# Nanobody substitutions against a DUF4920 domain-containing protein

The target was a DUF4920 domain-containing protein from Pseudoalteromonadaceae.

Target sequence: MGNCFKLSLIIGCSLIFTSHVYSKEINGGADMSKLTSISTILTKPENYYKNPTTITGTVVKVCQKRGCWMQLATDKSYDTLTIKVPDGEMVFPMTAMGKTVYATGTLKAIEMTLEQTNIRLERQDKPTVEKPMTFYRFSPTGVTIVD

Starting nanobody, numbered sequentially along the chain: EVQLVESGGGLVQPGGSLRLSCAASGRTSSLGAMAWFRQAPGQEREFVAGIILKNNATLYADSVRGRFTNSRDNSKNTLYLQMNSLRAEDTAVYYCAAKRKGRNPDDFLPDSMDYWGQGTLVTVSS

Folding the sequences together gives this model.
Amino acid sequence: MGNCFKLSLIIGCSLIFTSHVYSKEINGGADMSKLTSISTILTKPENYYKNPTTITGTVVKVCQKRGCWMQLATDKSYDTLTIKVPDGEMVFPMTAMGKTVYATGTLKAIEMTLEQTNIRLERQDKPTVEKPMTFYRFSPTGVTIVD
Amino acid sequence: EVQLVESGGGLVQPGGSLRLSCAASGRTSSLGAMAWFRQAPGQEREFVAGIILKNNATLYADSVRGRFTNSRDNSKNTLYLQMNSLRAEDTAVYYCAAKRKGRNPDDFLPDSMDYWGQGTLVTVSS
């Protein structure tokens, strides 16, 4: 009787081992069959405005207040890409900081004026330009955060 | 050098199950990730399921999520793919792939895989 009850408690501990969480999925997680490098996407960004793709990167910043965005370090050195949803659609946890993320969604072009372009470039310690630039943001439908 | 050997393929009816195995040998301590890909005739090679070896995190294509489960036996350096609720569209040659440890955030692209097995055929037919 006592040994059977100890074995039952060990079975309970086994459930703890089998329920160990190695990743967090938001909205069903990322579709890994669509994985595409960010450098490939930004070579022809217009192909990804309506066609979902999956990106990956390391989380370098998360919105502290509502968790509606995060910034990923990408395969291009010194560049980040912001993943953003409307408030209340998804909540990105602060525990995502420093973790690898996979996100499925579409690219959004952000058109800026010349003044806005050069303000952004100066904040990045980059030379100013003579024509407006397009910047990009990612609108996810599914996210996987890997511990 | 790492060698990957797949096994467990075969013929199964729709709704059935199969379990694929991938035995890894050689310098397996150098590996950072393993994955299953599949290729149907006339199709490009498609990601199915992946596992990050550091923490056993699993990743899936949406077409197999909820039906296929990736798992690993660390003591045997073996990756498993449990395939349940099989469908005709799951018919393909299934390949095991592995990648060395690295910093590339695109860990599961086919071109990022360093080692490939020879493949095992899965046929789902009524």

All structures and binding effects described here were predicted by computer, and none was measured in a laboratory.

1. The first variant put phenylalanine in place of the nanobody's Leu59, a CDR2 residue resting against the target's Met32, Tyr102 and Thr144. Computed binding went down sharply from the starting design, which remained the incumbent. No reliable bound structure emerged, perhaps because a rigid ring could not fit the space leucine had filled.

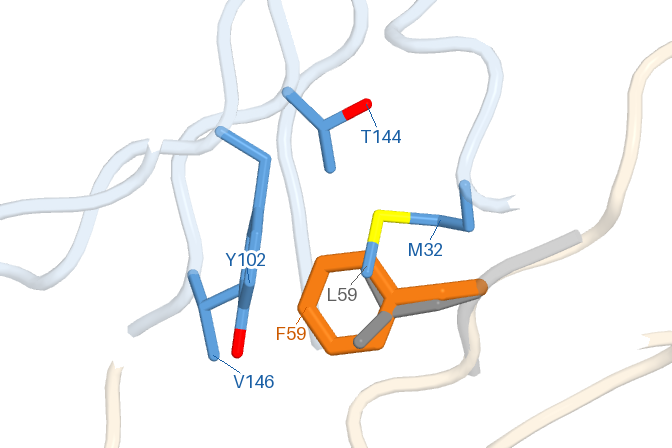
Phe59 (orange) overlaid on Leu59 (gray) in the earlier pose, with target Met32, Tyr102, Thr144 and Val146 (blue). These views use one predicted model apiece and draw its polar contacts as dashes; the text counts only contacts that most of the models share.

2. Next came phenylalanine in place of Asn55, which hydrogen-bonded from CDR2 to the backbone of target Asp147. The result was a large predicted loss. The binding mode became uncertain; phenylalanine adds bulk and has no polar group to offer a backbone, and either could have mattered.

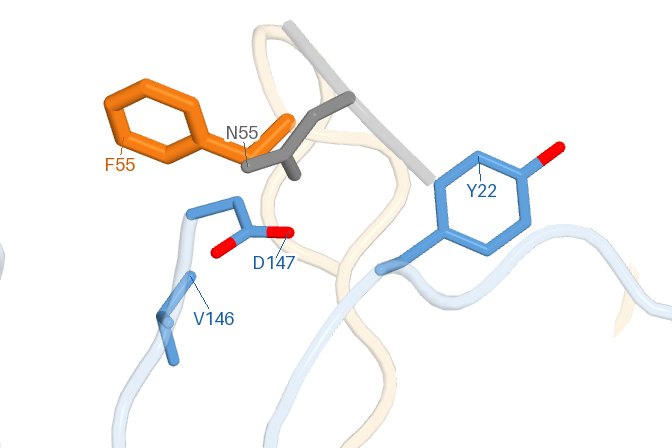
Phe55 replacing Asn55 on the earlier pose, near target Tyr22, Val146 and Asp147.

3. In CDR3, leucine went in place of Pro105, which only grazed target Tyr102. Computed binding went down, and the complex could not be modelled with confidence. So faint a contact explains little, but proline restricts the backbone and may have been shaping the loop.

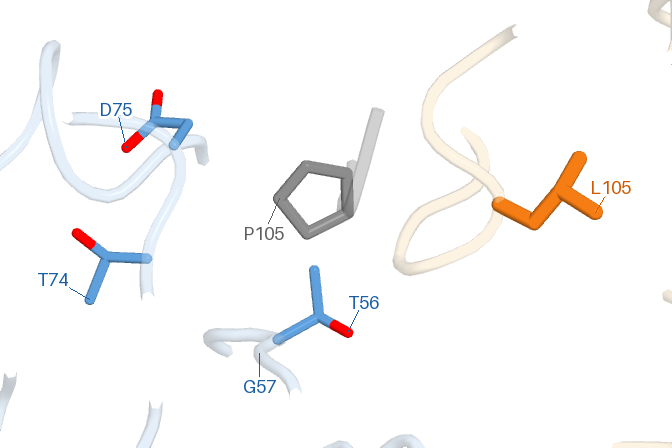
Leu105 replacing Pro105 on the earlier pose, near target Thr56, Gly57, Thr74 and Asp75.

4. This variant had arginine in place of Lys54, a CDR2 residue with no consistent target contact. It gave a predicted gain and became the incumbent. Arg54 hydrogen-bonded to the backbone of target Asp147, although the nanobody's Asn56 stopped packing against target Tyr22. Arginine's longer reach and additional donor groups probably made the new bond possible.

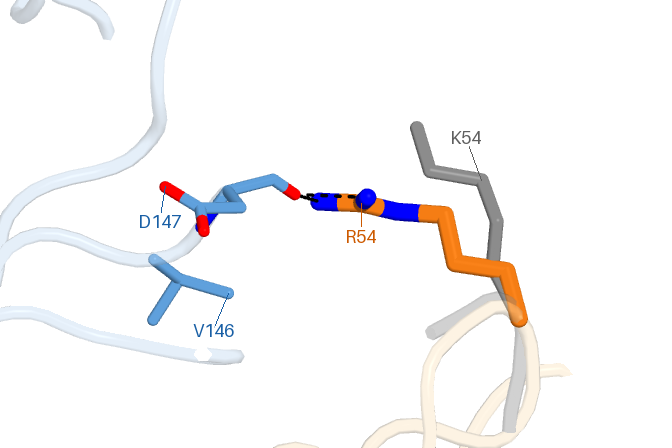
Arg54 replacing Lys54, beside target Val146 and Asp147.

5. Asparagine was tried in place of Asp107, a CDR3 residue that just brushed target Leu35. Computed binding went up, so the substitution was carried forward. Asn107 made only glancing contact with Leu35 and Tyr102, too little to explain the result. Removing a negative charge near these largely nonpolar side chains may have helped.

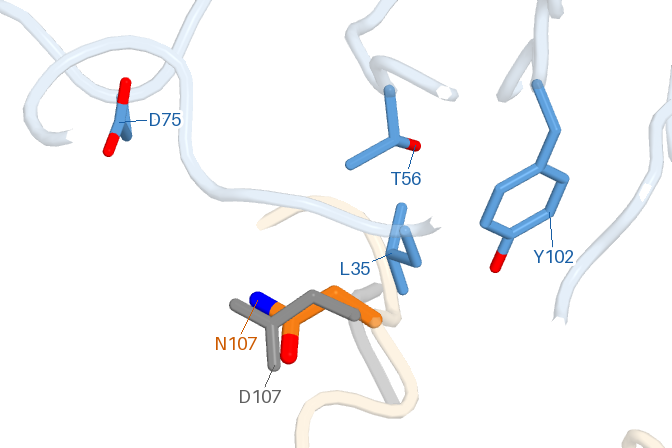
Asn107 replacing Asp107, with target Leu35, Thr56, Asp75 and Tyr102.

6. Valine in place of Leu59 shortened the side chain that met target Met32, Tyr102 and Thr144. A large predicted loss followed, with no trustworthy pose. Valine branches closer to the backbone and probably could not span those three residues. Together with the phenylalanine result, this suggested that shape mattered as well as hydrophobicity.

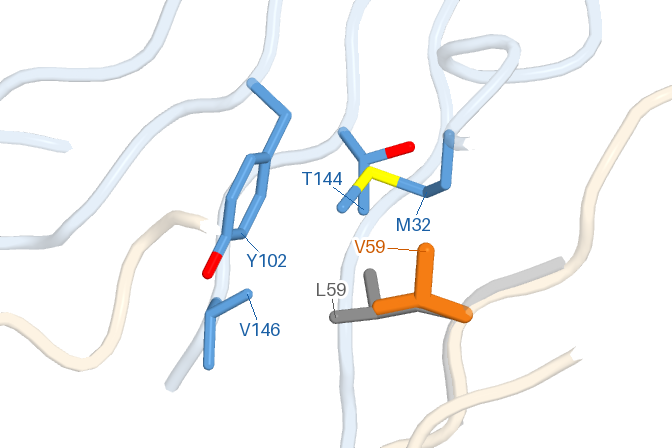
Val59 replacing Leu59 on the earlier pose, near target Met32, Tyr102, Thr144 and Val146.

7. Leucine in place of Pro105 was tested again on the current incumbent, where the proline lightly touched target Gly57. This time computed binding went down steeply, again without a dependable structure. A loss in two backgrounds supported the idea that proline served the conformation of CDR3.

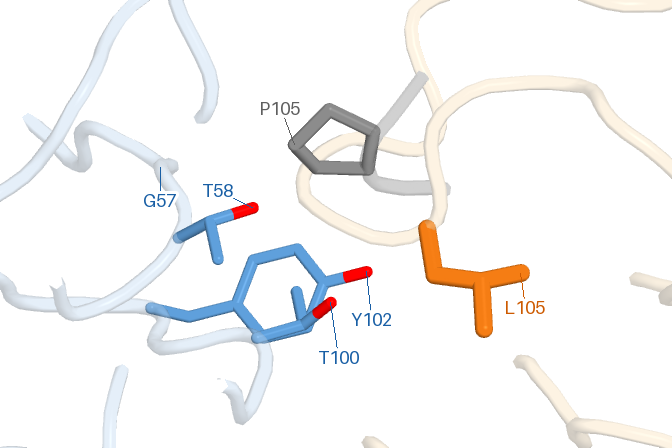
Leu105 replacing Pro105 on the earlier pose, near target Gly57, Thr58, Thr100 and Tyr102.

8. Histidine went in place of Arg54, which in this incumbent's model only skimmed target Val146 and Asp147. The predicted loss was large, and the nanobody's placement was unresolved. Histidine is shorter and mostly neutral, so it may have lacked the reach or charge suited to the acidic end of the target chain.

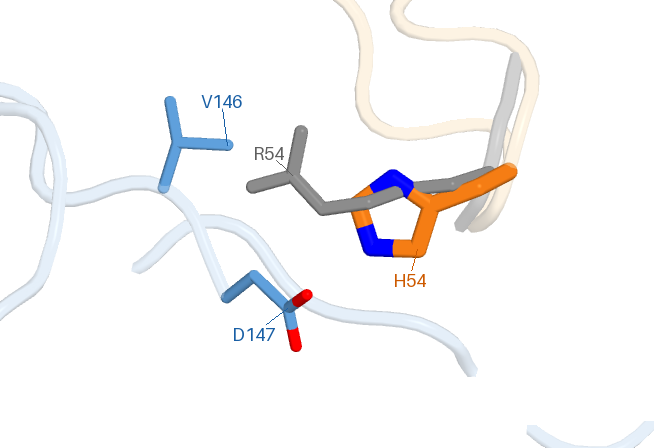
His54 replacing Arg54 on the earlier pose, beside target Val146 and Asp147.

9. Another CDR2 variant carried methionine in place of Asn55, then in loose contact with target Val21, Tyr22, Val146 and Asp147. Computed binding fell a long way, leaving no credible pose. Since flexible methionine fared as poorly as rigid phenylalanine, the position seemed to prefer a compact polar group despite its hydrophobic neighbors.

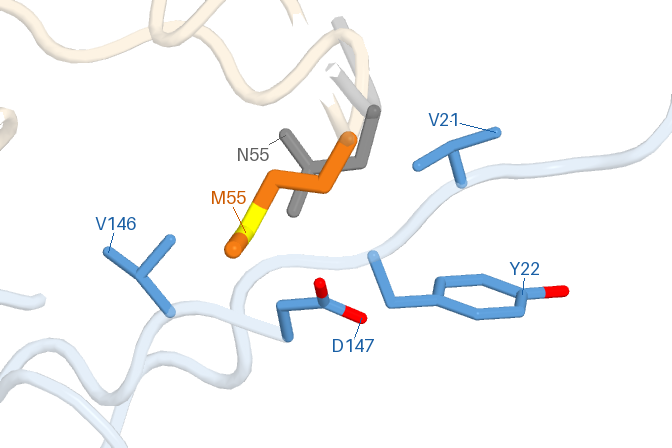
Met55 replacing Asn55 on the earlier pose, near target Val21, Tyr22, Val146 and Asp147.

10. Leucine was put in place of Phe108, the CDR3 residue lying against target Met32 and Tyr102. Computed binding went up, making this the new incumbent. Leu108 kept both partners, so the contacts alone did not explain the gain. A smaller, more adaptable hydrophobic side chain may have nestled against them more comfortably.

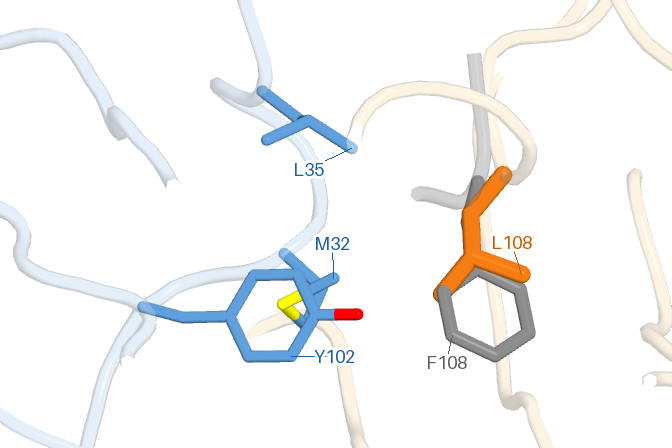
Leu108 replacing Phe108, with target Met32, Leu35 and Tyr102.

11. Lysine in place of Arg54 restored the original residue at a point when arginine was hydrogen-bonding to the backbone of target Asp147. The outcome was a predicted loss. Lys54 made only marginal contact with Asp147. Both side chains are positive, so arginine's advantage probably lay in its length and hydrogen-bonding geometry.

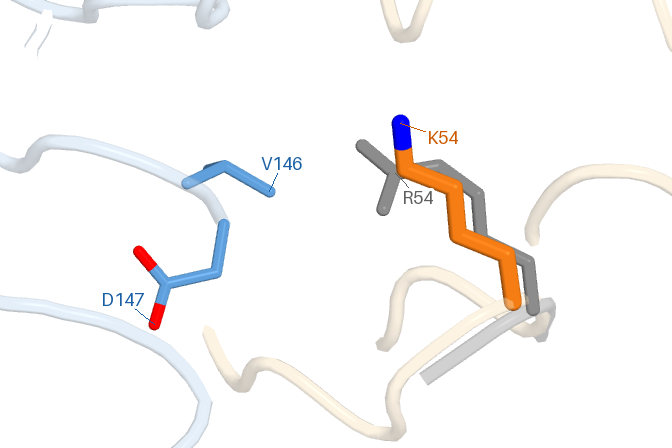
Lys54 replacing Arg54, beside target Val146 and Asp147.

12. The next substitution was proline in place of Leu108, which packed against target Met32 and Tyr102. Computed binding went down heavily, and no convincing complex was found. Proline has less reach, lacks a backbone NH and could have bent CDR3 away from its partners.

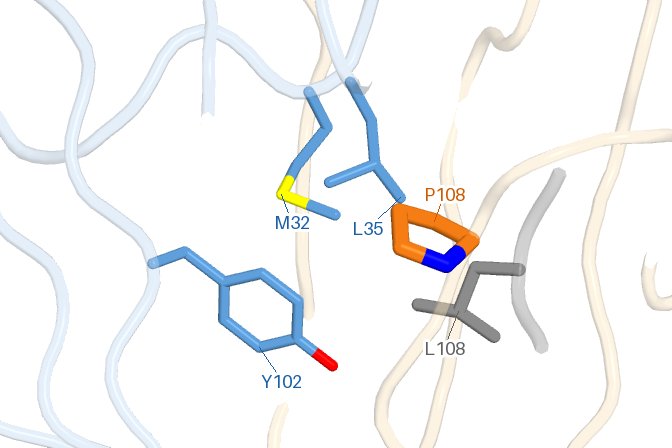
Pro108 replacing Leu108 on the earlier pose, near target Met32, Leu35 and Tyr102.

13. Glycine in place of Asn55 removed a side chain from a position that now lay against target Tyr22 and hydrogen-bonded to the Asp147 backbone. This brought a predicted loss. Gly55 retained only a trace of the Tyr22 contact, and the bond was gone. Asparagine apparently contributed useful contacts, though omitting them seemed less disruptive than inserting a large hydrophobic group.

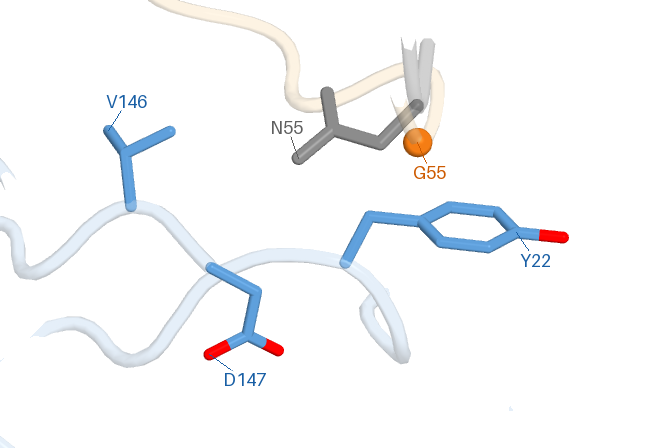
Gly55 replacing Asn55, with target Tyr22, Val146 and Asp147.

14. With methionine in place of Arg54, the residue bonded to the target's Asp147 backbone was exchanged for a long, neutral one. The variant showed a large predicted loss. Met54 held no stable contact with the target, suggesting that length was of little use without a charged hydrogen-bond donor at the tip.

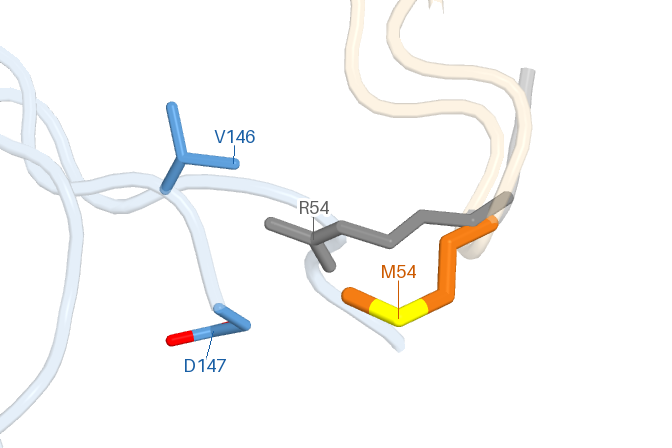
Met54 replacing Arg54, beside target Val146 and Asp147.

15. Tryptophan was tried in place of Leu59, still seated against target Met32, Tyr102 and Thr144. Computed binding dropped sharply, and the pose was again unreliable. The double ring was probably too large. With both aromatics and the smaller valine disfavored, leucine looked closely matched to this site.

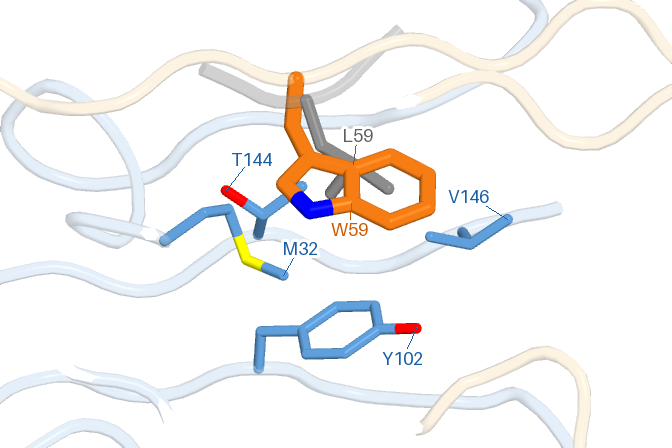
Trp59 replacing Leu59 on the earlier pose, near target Met32, Tyr102, Thr144 and Val146.

16. Glycine went in place of Leu108, the CDR3 partner of target Met32 and Tyr102. There was a large predicted loss and no well-defined binding mode. Deleting the side chain probably left that hydrophobic surface uncovered and loosened the loop. The benefit of shrinking phenylalanine to leucine did not extend to proline or glycine.

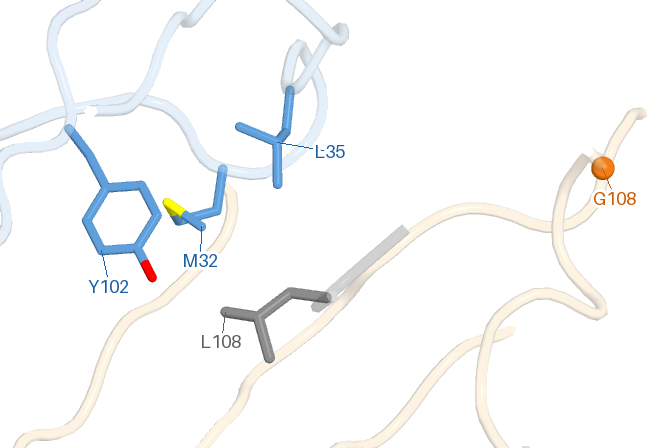
Gly108 replacing Leu108 on the earlier pose, near target Met32, Leu35 and Tyr102.

17. Back in CDR2, glycine was put in place of Asn56, which made only faint contact with target Tyr22. Computed binding went up, and this variant took over as the incumbent. Gly56 touched Tyr22 just as lightly, but two hydrogen bonds appeared elsewhere: from nanobody Asn55 to the Tyr22 backbone, and from nanobody Asn104 to target Thr100. Glycine's backbone freedom may have let CDR2 settle and the whole nanobody adjust its seating.

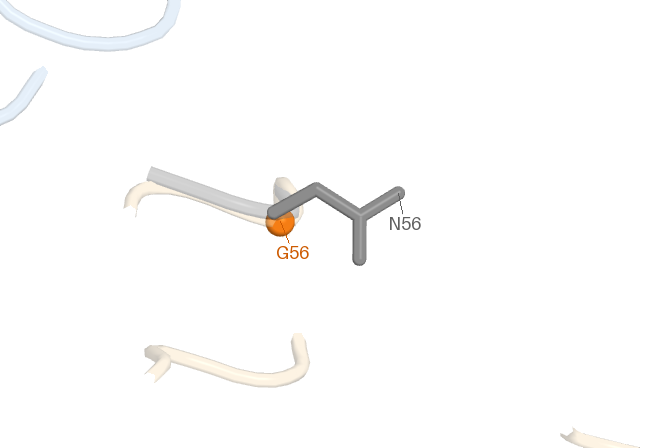
Gly56 replacing Asn56, with no target residue close enough to be drawn.

18. This variant had phenylalanine in place of Asp106, a CDR3 residue that leaned on target Thr100 and hydrogen-bonded through its backbone to Tyr102. Computed binding went down. Phe106 kept both interactions and also reached target Val146. However, nanobody Ile52 lost its packing against Val146, and the Asn55 bond to Tyr22 and Asn104 bond to Thr100 both disappeared. The ring seemingly won its extra contact by displacing more useful ones.

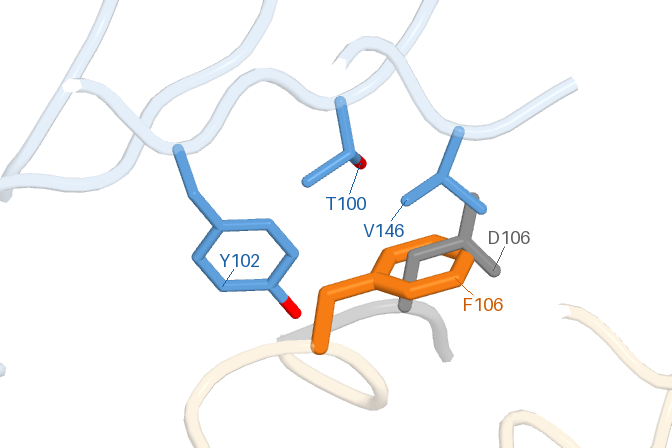
Phe106 replacing Asp106, with target Thr100, Tyr102 and Val146.

The best design overall was variant 17, which carried Arg54, Gly56, Asn107 and Leu108. It showed a large predicted gain over the starting nanobody, and its interface was modelled with confidence.

Final sequence: EVQLVESGGGLVQPGGSLRLSCAASGRTSSLGAMAWFRQAPGQEREFVAGIILRNGATLYADSVRGRFTNSRDNSKNTLYLQMNSLRAEDTAVYYCAAKRKGRNPDNLLPDSMDYWGQGTLVTVSS

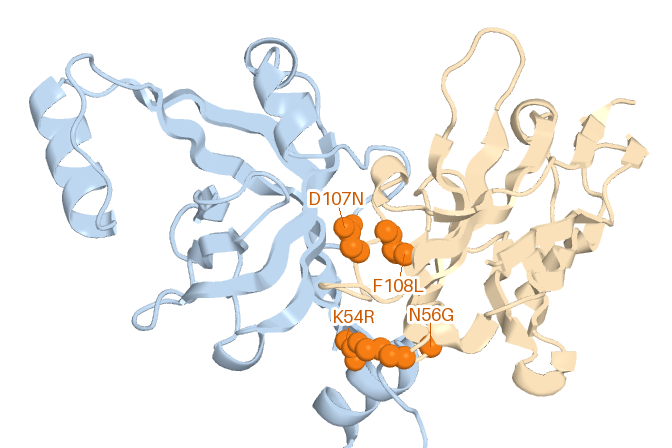
The final complex, with the target pale blue, the nanobody pale orange and the substituted side chains as orange spheres.

For this target, the predictions favor medium-sized aliphatic side chains against Met32 and Tyr102, supplied by leucines at nanobody positions 59 and 108. In the final model, nanobody Phe47 also covered Met32, Ile52 met target Val146, and Leu109 and Pro110 lay against target Leu35. The framework added a backbone hydrogen bond from Tyr60 to target Met32 and a salt bridge from Arg65 to target Glu25, though none of these supporting positions was varied.

Around target Tyr22 and Asp147, the predictions favor side chains that can hydrogen-bond to backbone: arginine at nanobody position 54 and asparagine at 55, followed by a flexible glycine at 56. In CDR3, they favor keeping Pro105 and Asp106, with neutral asparagine at 107. They argue against aromatics or valine at 59, proline or glycine at 108, hydrophobic replacements at 54 and 55, and a bulky ring at 106 that gains one contact at the expense of several others.